Researcher: The surface this binder covers is a patch of helices, strands and loops on a SET domain-containing protein-lysine N-methyltransferase from Alphaproteobacteria.

The target sequence: MMTVRAQLKESPIEGIGVFAAEPVKAGQVVWEFNPDFDKEISREFYEAATGRLREYLDRYSYFKPGDDSVLVLEGDEGRYLNHTSKPNTDFSGWPVAVALRDIAVGEEITCDYSTFCPGFELY

The starting minibinder, 88 residues long: MTLLEALRAVVARARSGEDVEEEVGDARVSIERDENGRPYVVFTVRADSEELKEELAEAIREVLGRMPGLDRFIRRLNNQRLRVALPQ

Predicted complex (target, then binder):
Amino acid sequence: MMTVRAQLKESPIEGIGVFAAEPVKAGQVVWEFNPDFDKEISREFYEAATGRLREYLDRYSYFKPGDDSVLVLEGDEGRYLNHTSKPNTDFSGWPVAVALRDIAVGEEITCDYSTFCPGFELY
Amino acid sequence: MTLLEALRAVVARARSGEDVEEEVGDARVSIERDENGRPYVVFTVRADSEELKEELAEAIREVLGRMPGLDRFIRRLNNQRLRVALPQ
């Protein structure tokens, strides 16, 4: 789950993005997987899913880093984090993400999807 | 040729050791290998077309399997390249 206050807004990157609602300092934790809050979905359930459920999971879930028998669907604003090649967060330490630099109120919080979604890369 | 047919051809050839490239309208499908020789299928879309992106997403699901998060990656294809690790 997000561990900083965030607001969802239309993003110049794509669709809905996550924007800082408080100042964030370099090195501050901005996201942490919470097993009592974020959803884990079996791969079997995902592969059987159809219709709108399947569409939602295709868009917003990802394989759990280190365990492709499970998908993660984040419980809050974190599922809307957009990708950039020059992000202001570091998700390479999944299940914990930290700010790479100070993030101002109103600045979009971004990540590099390839740091926690192995096998995909935008470049 | 359809994008699905192009993707099938590129993947089949890559699995037999032949890296090829196909162009279908404003879409391009090719192979890149990382520094360890691991193959990736590379997609480029030059036009910002929702129809082409939907066709691409369906082709990827059919040939490479279902991939959670794929739609978010595909929506970013506007003069960017998407690469996807080729499944064994």

Modeller: None of these binders has been made or assayed; structures and outcomes alike are predictions. The starting design has no reliable placement on the target. Each variant builds on the best design so far, the template, and residues are the binder's unless I call them the target's.

Researcher: Does R76Q, in helix 3, improve recognition of the target?

Modeller: Yes, predicted recognition improves, and this becomes the template. The binder now settles into place, with Q76 against target H83, Y113 and L122 and hydrogen-bonded to that tyrosine. The site seems to suit a neutral amide better than a long, charged side chain.

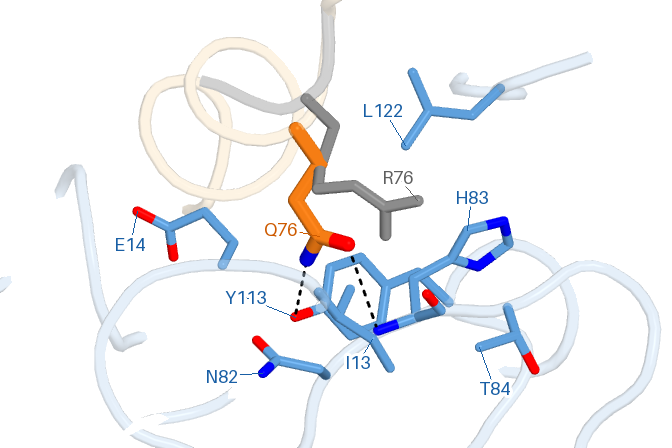
R76Q near target H83, Y113 and L122, with the old side chain gray, the new one orange and target residues blue. Dashes in these pictures mark polar contacts in a single prediction; a bond that most other predictions lack is treated as absent in the text.

Researcher: Which direction does binding move with D71E, also in helix 3?

Modeller: Predicted binding stays flat, so D71 remains. Aspartate touches target D58 and R59 and shares a backbone hydrogen bond with the former. Glutamate keeps only the contact with target R59, at no evident cost.

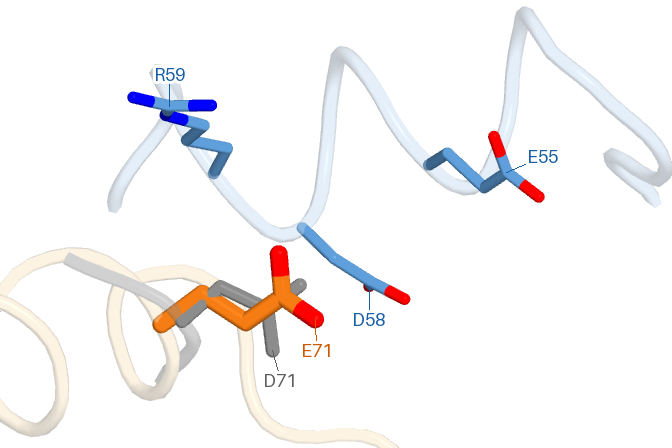
D71E beside target E55, D58 and R59.

Researcher: True or false: D71R with R83M, in strand 4, makes a weaker binder.

Modeller: True, it is predicted to be far weaker, with no dependable docking. In the template, R83 pairs backbones and forms a salt bridge with target E121. Methionine cannot make that bridge, which may matter, but this variant doesn't separate the mutations.

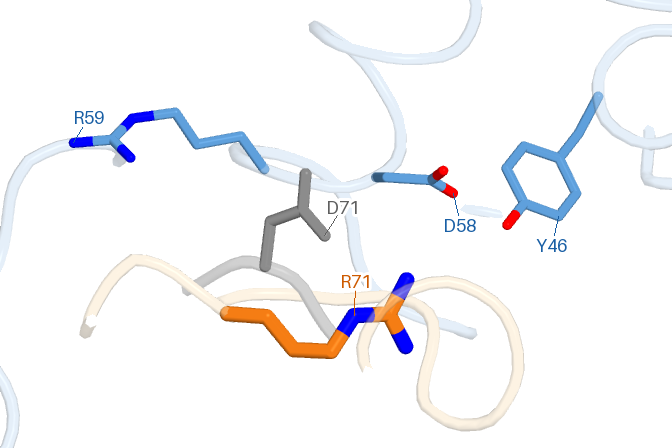
D71R with target Y46, D58 and R59.

Researcher: Is the Q76K variant a poorer binder than the template?

Modeller: Yes, poorer in the prediction. Glutamine's fit against target H83, Y113 and L122 gives way to an uncertain placement. Since lysine and arginine both trail glutamine, positive charge is probably unwelcome here.

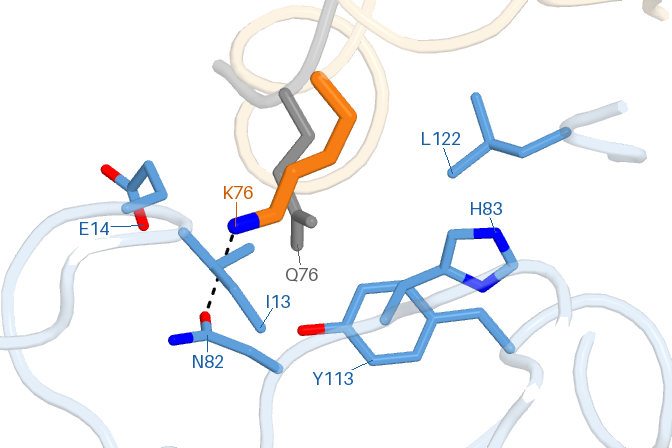
Q76K among target H83, Y113 and L122.

Researcher: Is R66P, in a loop, with A85L, in strand 4, an upgrade?

Modeller: Yes, a predicted upgrade, and both carry forward. R66 hydrogen-bonds to the backbone of target E47 but lies near positive target R54. Proline rests on target Y46 and E47, plausibly easing that repulsion. L85 keeps alanine's backbone bond to target G119 and adds packing there. Either mutation could be responsible.

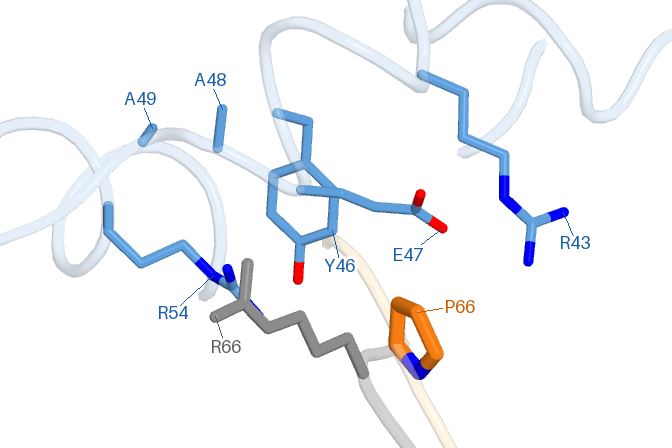
R66P near target Y46, E47 and R54.

Researcher: Rate F73W, in helix 3, plus R83Q as positive, negative or null for affinity.

Modeller: Negative, most likely, by the prediction. F73 lies against target Y113, C117, F120 and L122, and the bulkier tryptophan loses the leucine. Q83 trades the salt bridge for hydrogen bonds to target E121 and Y123. Both changes could contribute.

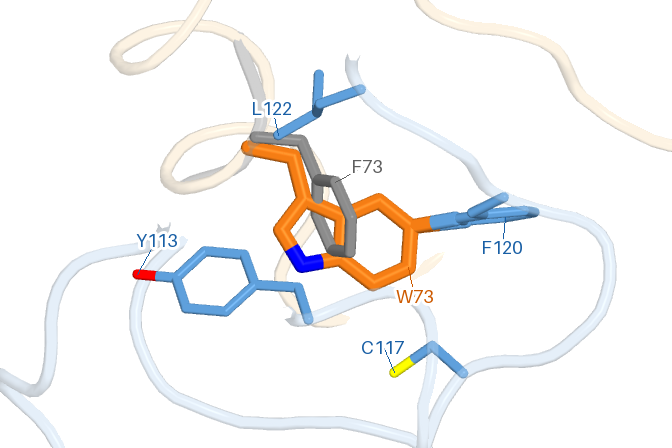
F73W with target Y113, C117, F120 and L122.

Researcher: Do V42Y, in strand 3, and R61K, in helix 2, improve recognition?

Modeller: No, modelled recognition worsens. Where valine only grazes target Y123, tyrosine packs and hydrogen-bonds. K61 retains the salt bridge to target D58 but loses arginine's packing. Hydrogen bonds also vanish elsewhere, including E32's to target Y123, perhaps outweighing the gain.

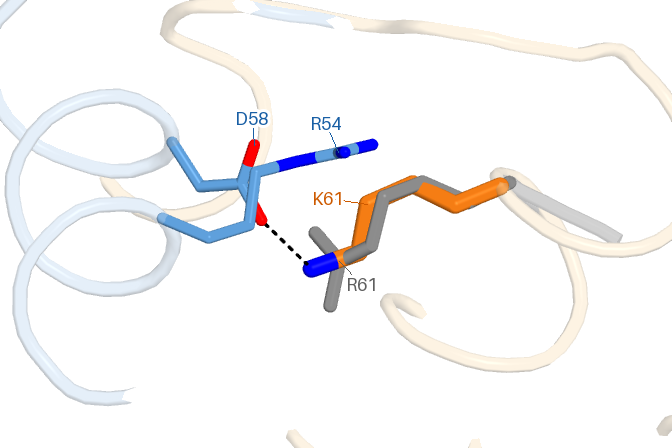
R61K beside target R54 and D58.

Researcher: Which way does binding move with R81V and V84H, both in strand 4?

Modeller: Downward, as computed. V81 preserves the backbone bond and packing with target Y123, while H84 keeps valine's contact with target F120 and adds target G119. L85 stops packing on that glycine, but the contacts don't clearly explain the decline.

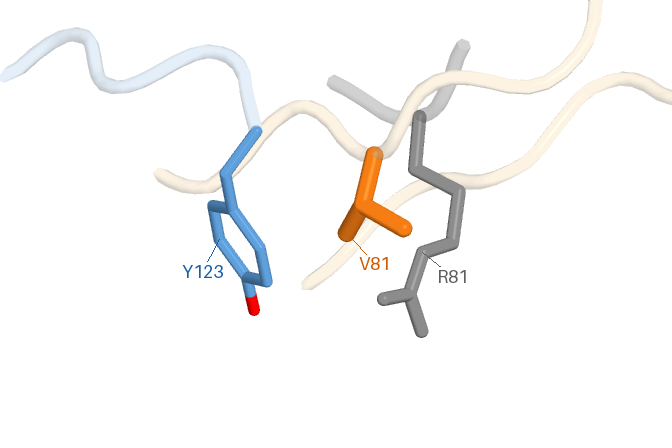
R81V next to target Y123.

Researcher: True or false: the loop mutations P68T and G69D weaken binding.

Modeller: True, predicted binding is much weaker, with no settled arrangement. P68 nestles among target Y46, Y62, F63 and L71, and G69 bonds to the backbone of target L57, D58 and S61. This loop may need proline's nonpolar ring, glycine's backbone freedom, or both.

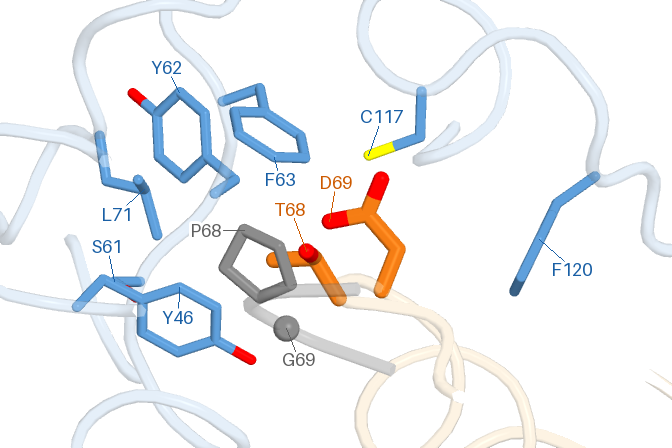
P68T and G69D near target Y46, S61, Y62, F63 and L71.

Researcher: Is the variant with R75E, in helix 3, and L82Y, in strand 4, a poorer binder?

Modeller: Yes, it is expected to be far poorer, and its position becomes uncertain. R75 forms a salt bridge with target E14, which glutamate would probably repel. L82 touches target L122, where tyrosine might crowd. Their effects can't be told apart.

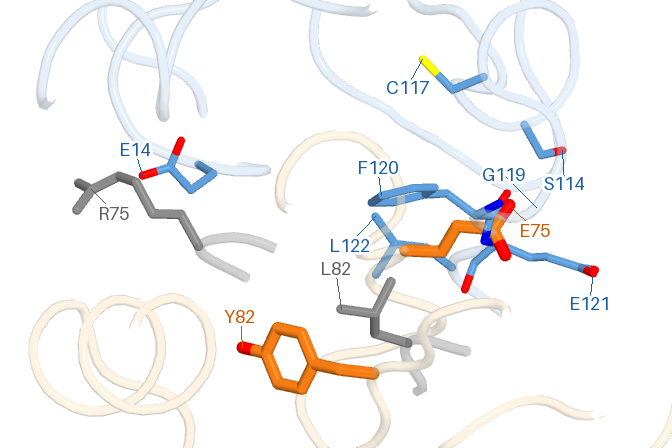
R75E and L82Y laid onto the earlier design's pose, near target E14, F120 and L122.

Researcher: Is D71R alone an upgrade?

Modeller: No, more of a predicted sidegrade, so D71 stays. Arginine keeps aspartate's contacts, reaches target E55 and forms a salt bridge with target D58, while R61 stops packing there. This tolerance points toward R83M in the earlier pair, although the template has since changed.

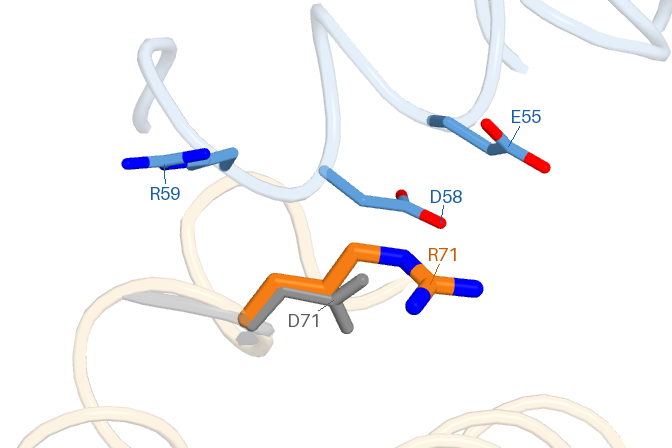
D71R beside target E55, D58 and R59.

Researcher: How do you rate G69D with Q76R for affinity?

Modeller: Strongly negative in the prediction, with no trustworthy placement. The pair replaces the glycine that hugs the target's backbone and restores the starting arginine where glutamine meets target H83 and Y113. Both are plausible liabilities.

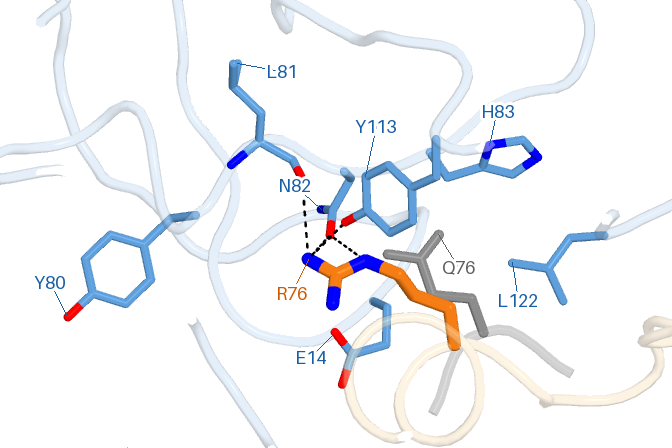
Q76R near target H83, Y113 and L122.

Researcher: Does R83H confer improved recognition?

Modeller: No, computed recognition worsens. Histidine keeps the backbone bond to target E121 but loses the salt bridge and packing with it. Every variant replacing R83 falls behind, and this single mutation best supports a need for its charge and reach.

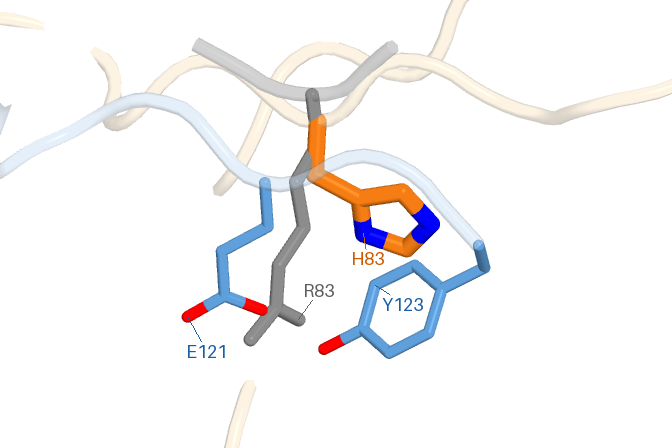
R83H with target E121 and Y123.

Researcher: Where does binding go with Y40W, in strand 3?

Modeller: Upward, by the prediction, and W40 joins the template. Tyrosine only brushes target G119, whereas tryptophan lies against target G119 and F120. Its larger ring system probably covers surface that tyrosine leaves exposed.

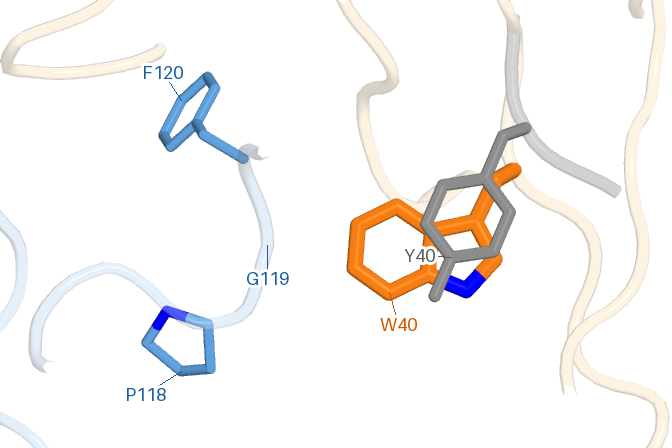
Y40W beside target P118, G119 and F120.

Researcher: True or false: M67N, in a loop, with F73L makes a weaker binder.

Modeller: False, it is predicted to be stronger, and both are kept. N67 touches target F120, as methionine does. L73 exchanges target C117 for target H83 and keeps phenylalanine's other partners. R72 also gains hydrogen bonds to target N82 and the backbone of target I16. A smaller side chain may let helix 3 seat better, though neither mutation is isolated.

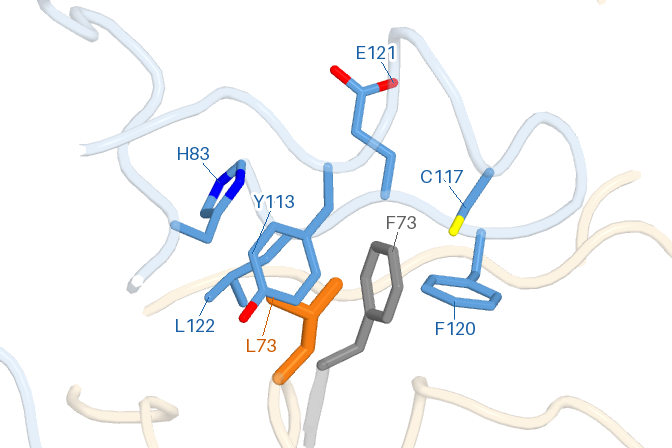
F73L among target H83, Y113, F120 and L122.

Researcher: Is the variant with E54R, in helix 2, and Q80K, in a loop, poorer than the template?

Modeller: No, it is a better predicted binder and becomes the template. Neither residue at 54 makes lasting contact with the target, and K80 touches target L122 just as glutamine does. R61 regains a salt bridge to target D58 that the previous variant lost. Added positive charge might suit the target's acidic residues, but the direct contacts leave the gain unexplained.

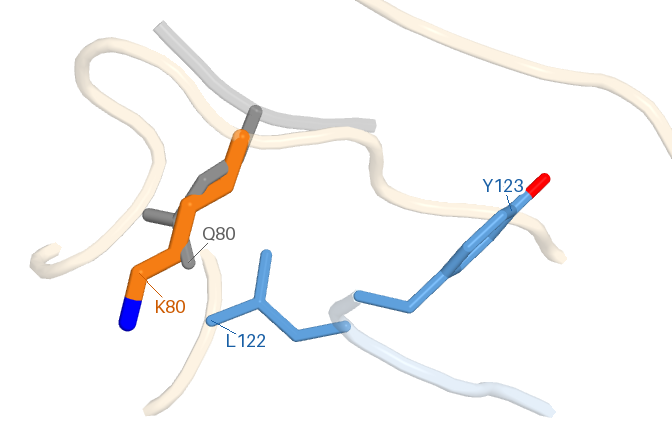
Q80K next to target L122 and Y123.

Researcher: Which design is best overall?

Modeller: That last one, which is predicted to bind far better than the start, with a confidently modelled interface. It carries Y40W, E54R, R66P, M67N, F73L, R76Q, Q80K and A85L.

Its sequence: MTLLEALRAVVARARSGEDVEEEVGDARVSIERDENGRPWVVFTVRADSEELKRELAEAIREVLGPNPGLDRLIRQLNNKRLRVLLPQ

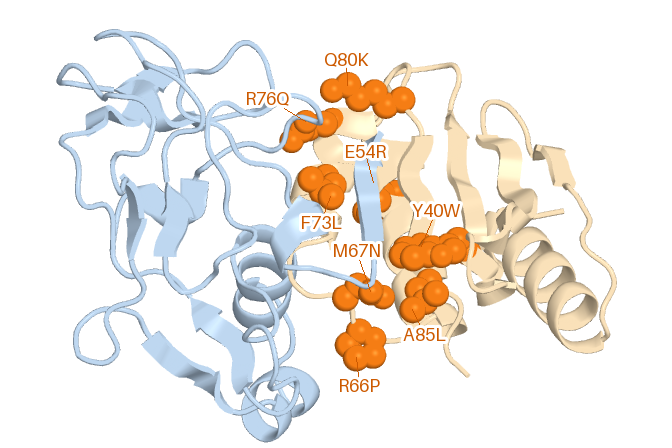
The final complex, with the target pale blue, the binder pale orange and side chains that differ from the start as orange spheres.

Researcher: What does this target want from a binder?

Modeller: The predictions favor an interface carried by a loop, helix 3 and strand 4. In the loop, they favor prolines at 66 and 68 against the target's aromatic residues, and glycine at 69 for close backbone contact. In the helix, they favor arginines at 72 and 75 beside target E14, a medium-sized hydrophobic residue at 73 and neutral glutamine at 76, while 71 tolerates either charge.

Strand 4 pairs with the backbone of target G119, E121 and Y123. There the predictions favor leucines at 82 and 85 and arginine at 83, with a broad aromatic ring alongside at 40. They disfavor positive charge at 76 and loss of the salt bridge at 83. On the weaker evidence of paired mutations, they also argue against altering P68 or G69, reversing the charge at 75, or adding bulk at 73 or 82.